Designing a minibinder against a PEGA domain

How can a small protein grip a surface where greasy side chains sit beside charges of both signs? This site, on a PEGA domain-containing protein from a Gemmatimonadota bacterium, spreads leucines, prolines and a phenylalanine among arginines and aspartates, across strands and loops. A binder must cover the nonpolar patches without stranding the charges. Ours has 65 residues in three helices.

Target sequence: MLGGPSRVASRAGGARSDSASGPSRPAIRSGAPAPRRAGPPAGRLRLLTTPPDAEIVIDSRRVGVGSAFDLGIVPGPRHLEVRARGYETFDTTVVIEPGSTLSLGRVTLRSRGSR

Starting binder: QLSEEELKEMEKFMEELFEVYKEEMKKRGMSSERIKRLKREHLKGFPRFEKFAEKFFEKLFKELA

A model of the two together, with the target as the first chain:
């Protein structure tokens, strides 16, 4: 009874769903851990600091110094700090959109002794 | 991965970065060791463009020397 259904349905169902007209390269990428892109695409951050040695901090983690052109950031609301010794810290919340670049232009810190 | 549009945007960004560096380096006078460390740190902000950005930083540091 079962031997008869070597028909397409059987091979498409339980055995190997890929062997159909498919390529025969599944072993290559798989060991099955197919591209694991489970998360959303990162957003990107673009900014320049003055002074050029200011730290760029996202959610309390230093992510760069002085410049970011296409720095990858987890999407969502993020706490941005830009800080340098002797300068007032720039501090704000930005919203990072998946797959987009947020450009802040120049972030110029104010010197602390200056009025 | 790199498009011509992204490279042009990167070039404009680097031109503005050069202006910031010129302003600050004239004021402060930085050692060559500090400049080298800054270059490495700045390149982290260019994950897909590191090789191209490095060329611009080398040009910048030549002008400042």
């Amino acid at each position: 009874m079962l031997g008869g259904p070597s028909r397409v349905a059987s091979r498409a169902g339980g055995a190997r769903s890929d062997s159909a007209s498919g390529p025969s390269r599944p072993a290559i990428r798989s060991g099955a851990p197919a591209p694991r892109r489970a998360g959303p695409p990162a957003g990107r951050l673009r900014l320049l600091t003055t002074p050029p040695d200011a730290e760029i901090v996202i959610d309390s983690r230093r992510v760069g110094v002085g410049s970011a052109f296409d720095l990858g950031i987890v999407p969502g609301p993020r706490h941005l700090e830009v800080r340098a010794r002797g300068y007032e810290t720039f501090d704000t919340t930005v919203v990072i959109e998946p797959g987009s670049t947020l450009s802040l232009g120049r972030v110029t810190l104010r010197s602390r002794g200056s009025r | 991965q790199l498009s011509e549009e992204e490279l042009k945007e990167m070039e404009k960004f680097m031109e503005e970065l050069f202006e910031v560096y010129k302003e600050e380096m004239k004021k402060r006078g930085m050692s060559s060791e500090r400049i080298k460390r800054l270059k490495r740190e700045h390149l982290k902000g260019f994950p897909r463009f590191e090789k191209f950005a490095e060329k611009f930083f080398e040009k910048l540091f030549k002008e400042l020397a």

Nothing here is measured in a lab: the structures are computed, and each effect is judged by a prediction model's score for the interface. Each design makes swaps in the running best binder, initially the starting sequence, and is compared with it.

1. Q: What happens on changing proline 47 to glycine, in the loop after helix 2? A: Predicted affinity holds about level, so the swap is not kept. Pro47 rests against the target's Asp70 and Leu71, whereas glycine only grazes Asp70. The ring's contacts therefore seem dispensable.

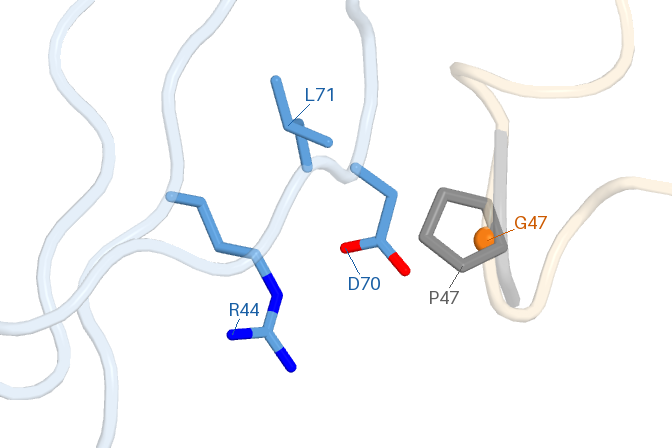
Proline 47 to glycine near the target's Arg44, Asp70 and Leu71, with the old side chain gray, the new one orange and target residues blue. The close-ups each come from a single predicted structure, whose polar contacts are dashed; some don't hold up in repeat predictions, and the text doesn't count them.

2. Q: How does helix 1 take glutamate 9 to asparagine, phenylalanine 13 to tryptophan and glutamate 19 to phenylalanine? A: The design is inferior by the score. Neutral Asn9 loses the salt bridge to the target's Arg46. Trp13 keeps the target's Arg46, Leu47, Leu48 and Phe69 but loses Ser67 and Ala68, while Phe19 finds no lasting partner. No single swap can be blamed.

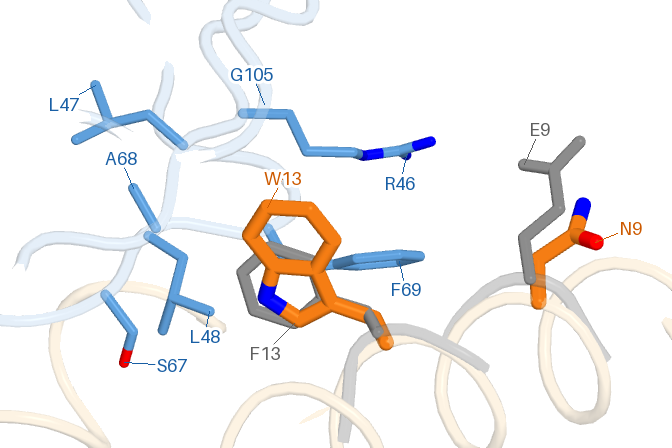
Phenylalanine 13 to tryptophan and glutamate 9 to asparagine, beside the target's Arg46, Leu48 and Phe69.

3. Q: What about methionine 10 to valine with phenylalanine 13 to proline? A: Predicted affinity falls sharply, and the model cannot place the binder reliably. Both original residues cover the target's Phe69. The replacements are smaller, and proline probably also disrupts helix 1.

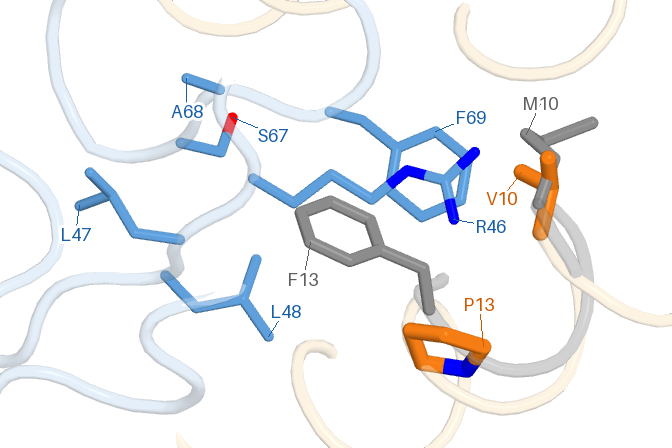
Phenylalanine 13 to proline and methionine 10 to valine, near the target's Leu48 and Phe69.

4. Q: Suppose we change phenylalanine 13 to arginine and, in helix 3, phenylalanine 49 to tryptophan? A: The modelled interface deteriorates severely, leaving no trustworthy pose. Arg13 would bring positive charge to a greasy patch beside the target's Arg46. Trp49 might also crowd the target's Phe69 and Asp70, where phenylalanine fits.

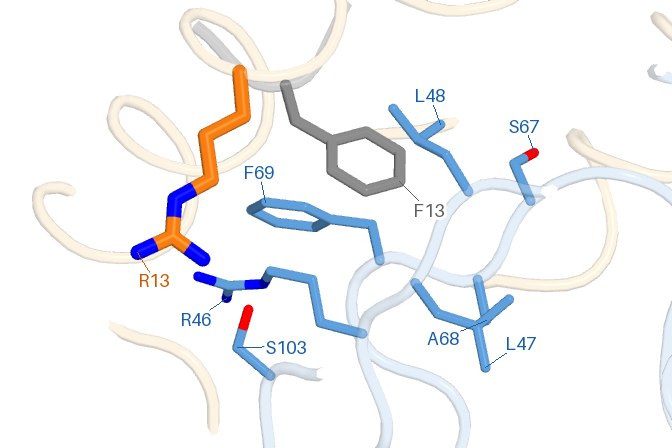
Phenylalanine 13 to arginine, laid onto the earlier pose near the target's Arg46, Leu48 and Phe69.

5. Q: What does glycine 45 to asparagine do in helix 2? A: Predicted affinity falls. Gly45 makes backbone-to-backbone hydrogen bonds with the target's Phe69 and Asp70; asparagine bonds to the target's Ser67 instead. A side chain here probably obstructs the close approach of the two backbones.

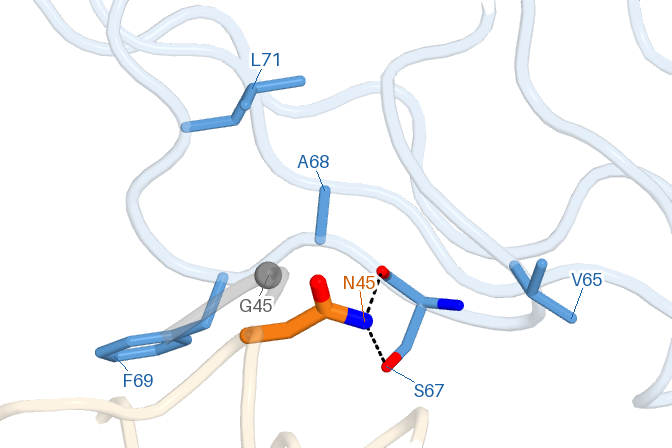
Glycine 45 to asparagine beside the target's Ser67, Ala68 and Phe69.

6. Q: What follows from isoleucine 35 to leucine in helix 2 and phenylalanine 56 to leucine in helix 3? A: The modelled interface improves, making this the running best. Neither position steadily touches the target, before or after. The binder's Leu38 and His42 gain contact with the target's Pro52, though its Glu16 loses a salt bridge to the target's Arg106. The helices may settle differently, but neither swap can be credited alone.

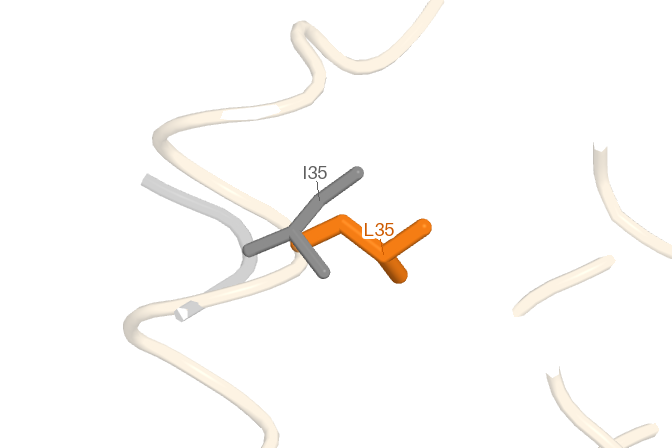
Isoleucine 35 to leucine, with no target residue close enough to draw.

7. Q: And valine 20 to threonine, in helix 1, with glycine 45 to asparagine? A: This design is far inferior by the score. Thr20 keeps valine's contact with the target's Pro52 and hydrogen-bonds to its Arg106. Asn45 again gives up the backbone pairing, bonding to the target's Val65 and Ser67. The new hydrogen bonds apparently do not compensate.

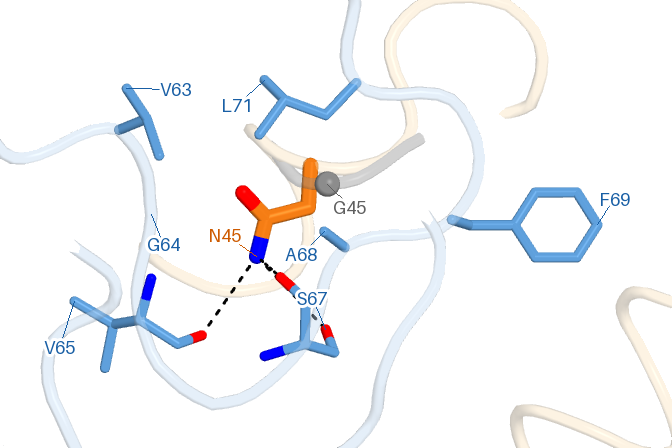
Glycine 45 to asparagine near the target's Val65, Ser67 and Phe69.

8. Q: What comes of phenylalanine 46 to isoleucine in helix 2? A: The score is essentially unchanged, and the running best stays. Both side chains lie against the target's Phe69, suggesting that an aromatic ring is not essential, although the binder's Gly45 loses its bond to the target's Asp70.

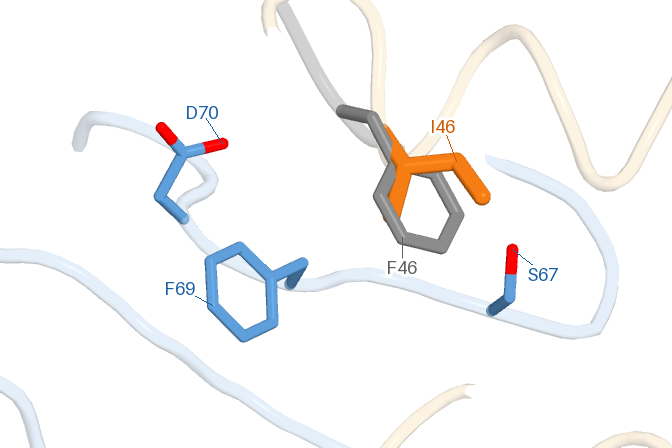
Phenylalanine 46 to isoleucine beside the target's Ser67, Phe69 and Asp70.

9. Q: How does leucine 17 to tryptophan fare in helix 1? A: Predicted affinity falls steeply. Tryptophan touches the same target residues, Leu48 and Ser67, but the binder's Leu38 comes away from the target's Pro52 and Asp53. The bulky ring may push the neighbouring helix out of place.

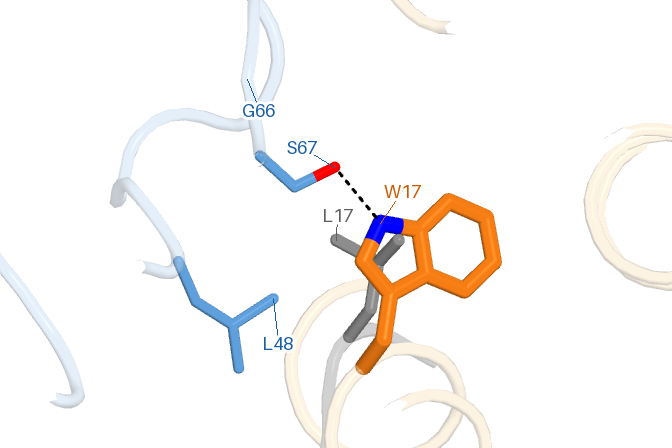
Leucine 17 to tryptophan near the target's Leu48, Gly66 and Ser67.

10. Q: What if we combine glutamate 24 to leucine, lysine 44 to tryptophan and phenylalanine 46 to leucine? A: The modelled interface deteriorates greatly, with no dependable placement. In the running best, these positions meet the target's Pro52, Leu71 (barely) and Phe69, respectively. Replacing two charges with greasy groups could alter the fit, but the cause is unresolved.

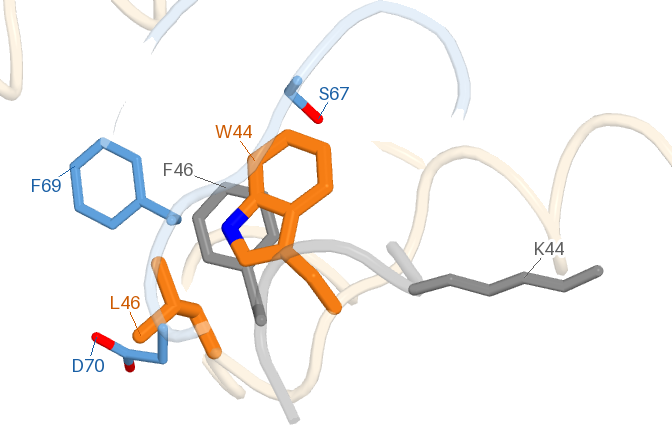
Lysine 44 to tryptophan and phenylalanine 46 to leucine, near the target's Ser67, Phe69 and Asp70.

11. Q: What about glutamate 6 to glycine and glutamate 24 to serine in helix 1, plus serine 32 to lysine in helix 2? A: The design is superior by the score and becomes the running best. Ser24 still touches the target's Pro52 but removes a negative charge near its Asp53, and the binder's Met30 now reaches Pro52 too. Positions 6 and 32 make little or no contact. Reduced repulsion is plausible, though not isolated.

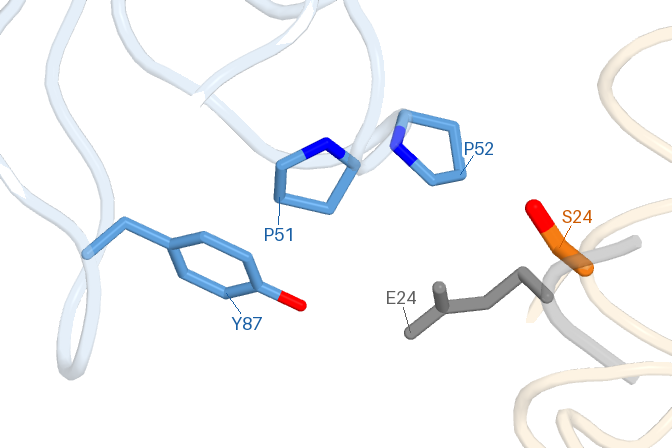
Glutamate 24 to serine beside the target's Pro51, Pro52 and Tyr87.

12. Q: What is the effect of glutamate 5 to lysine, early in helix 1? A: Predicted affinity drops a long way. Neither residue holds a contact with the target, and the scattered shifts elsewhere do not explain the loss. Added positive charge may be unwelcome near an arginine-rich target.

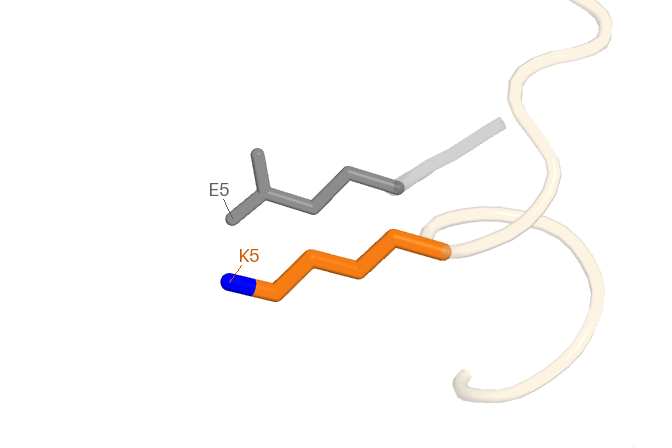
Glutamate 5 to lysine, with no target residue within drawing range.

13. Q: Suppose we try leucine 17 to arginine, phenylalanine 46 to histidine and phenylalanine 49 to alanine? A: The result is far inferior by the score, and its pose is uncertain. Leu17 covers the target's Leu48, and both phenylalanines cover its Phe69. Making these charged, polar or tiny probably strips away much of the nonpolar contact.

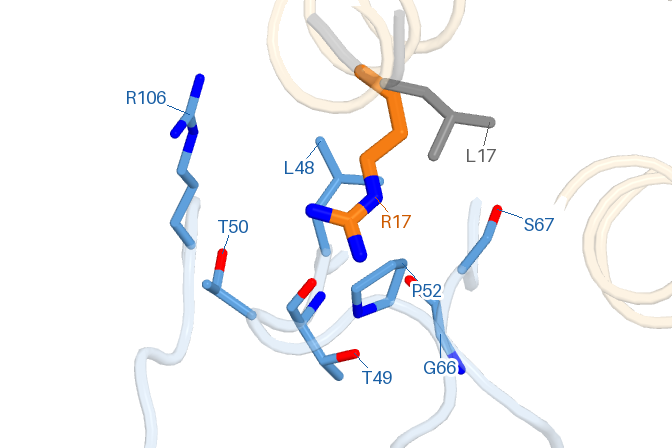
Leucine 17 to arginine, laid onto the earlier pose near the target's Leu48 and Ser67.

14. Q: What of leucine 17 to tryptophan, valine 20 to alanine and glutamate 41 to leucine? A: The modelled interface deteriorates badly, and no convincing pose emerges. Trp17 is already costly alone. Alanine also shortens the side chain lying on the target's Pro52 and Arg106, while Leu41 removes a charge near its Val65; their shares are unknown.

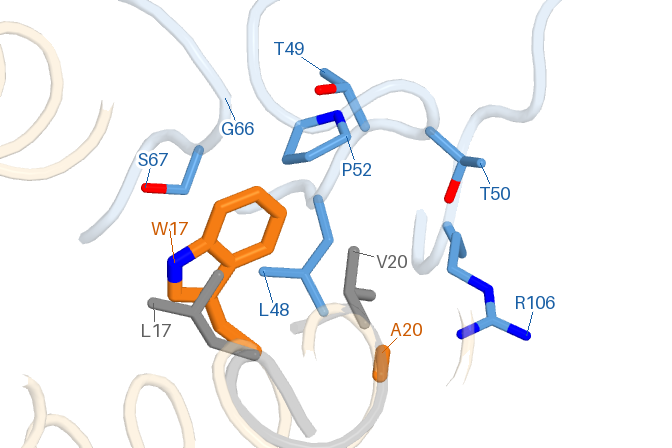
Leucine 17 to tryptophan and valine 20 to alanine, near the target's Leu48, Pro52 and Arg106.

15. Q: What does proline 47 to glycine do in the current running best? A: Predicted affinity rises, and the swap is carried forward. Position 47 again largely lets go of the target's Asp70 and Leu71. This time the binder's Glu41 gains a salt bridge to the target's Arg62, and its His42 a backbone hydrogen bond to the target's Ser67. A looser loop may let helix 2 settle, but design 1 suggests the benefit depends on the surrounding sequence.

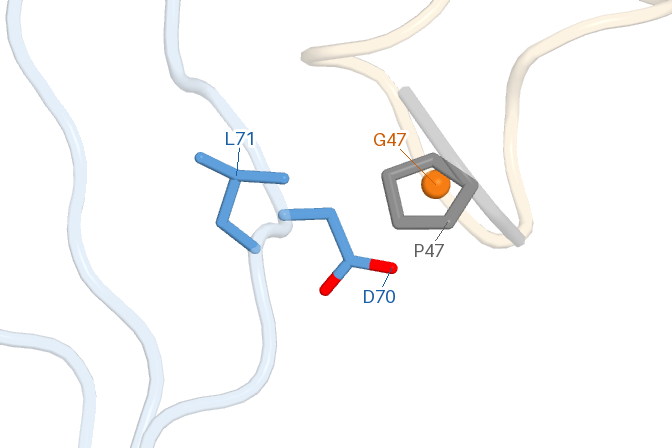
Proline 47 to glycine beside the target's Asp70 and Leu71.

16. Q: And glutamate 9 to tyrosine? A: By the score, it is greatly inferior. Tyrosine keeps contact with the target's Phe69 but cannot form the salt bridge to its Arg46. With no other contact changing, that charge pair is the likely reason.

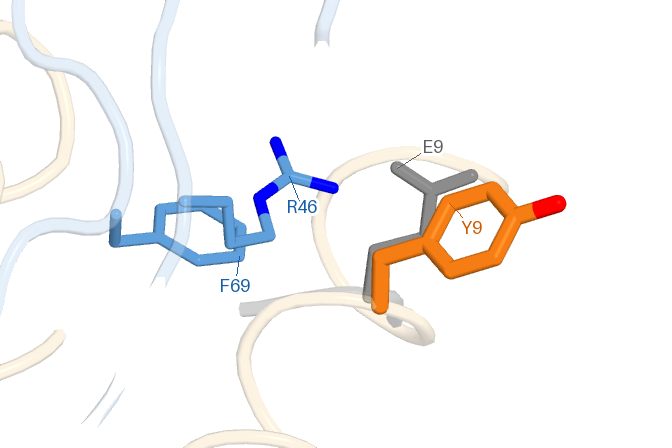
Glutamate 9 to tyrosine beside the target's Arg46 and Phe69.

17. Q: What happens with glutamate 9 to proline, glutamate 23 to aspartate and leucine 38 to asparagine? A: Predicted affinity falls heavily. Pro9 loses the salt bridge to the target's Arg46, and the shorter Asp23 misses its Arg106. Asn38 leaves the target's Pro52 and Asp53 for Val65. Any of these could contribute.

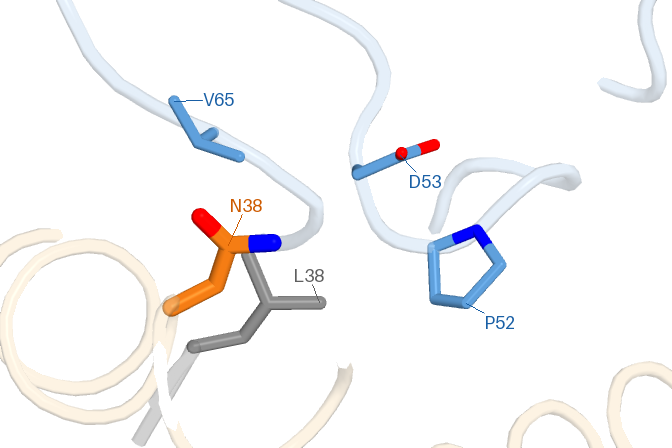
Leucine 38 to asparagine near the target's Pro52, Asp53 and Val65.

18. Q: How do arginine 28 to phenylalanine, glycine 45 to asparagine and arginine 48 to tryptophan fare together? A: The modelled interface deteriorates markedly. Phe28 leans on the target's Tyr87 where arginine makes a hydrogen bond. Asn45 once more loses the backbone pairing, and Trp48 forfeits a salt bridge and hydrogen bond to the target's Asp70. Together they probably loosen the hold on that target loop.

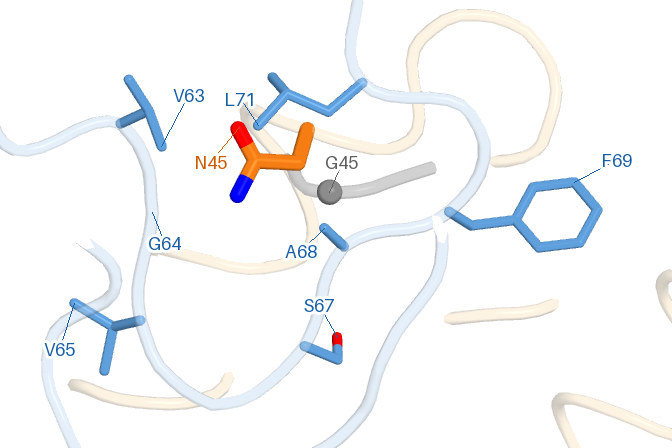
Glycine 45 to asparagine near the target's Val63, Gly64, Val65 and Phe69.

Design 15 is the overall best, far superior to the start by the score, with a confidently predicted interface. It carries glutamate 6 to glycine, glutamate 24 to serine, serine 32 to lysine, isoleucine 35 to leucine, proline 47 to glycine and phenylalanine 56 to leucine.

Final binder: QLSEEGLKEMEKFMEELFEVYKESMKKRGMSKERLKRLKREHLKGFGRFEKFAEKLFEKLFKELA

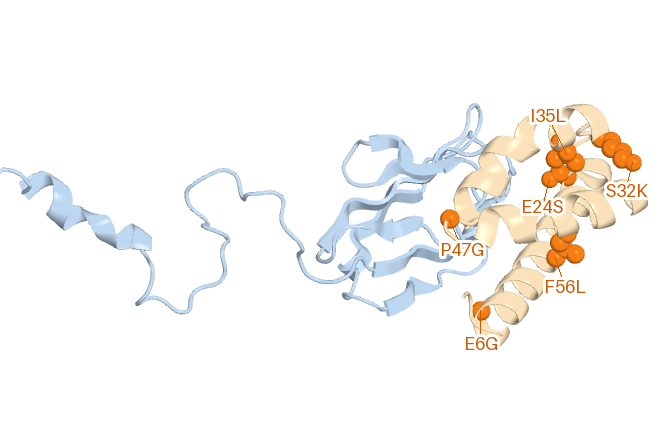
The whole final complex, with the target pale blue, the binder pale orange and side chains that differ from the start as orange spheres.

What does this target want? The predictions favor nonpolar cover for its Leu48 and Phe69, supplied by the binder's Met10, Phe13, Leu17, Phe46 and Phe49, with isoleucine tolerated at 46. The binder's Val20, Met30, Leu38 and His42 cover the target's Pro52, and Gly45 lets the backbones pair.

Around this core, the models favor complementary charges: Glu9 for the target's Arg46, Glu16 and Glu23 for its Arg106, Glu41 for its Arg62, Arg34 for its Asp53 and Arg48 for its Asp70. Of these, only Glu9 is tested alone. A small neutral residue at binder position 24 and glycine at 47 also suit the best design.

The predictions argue against tryptophan at binder position 17, asparagine at 45, lysine at 5 and losing the acid at 9. Less directly, from combined swaps, they discourage proline or positive charge in the nonpolar core.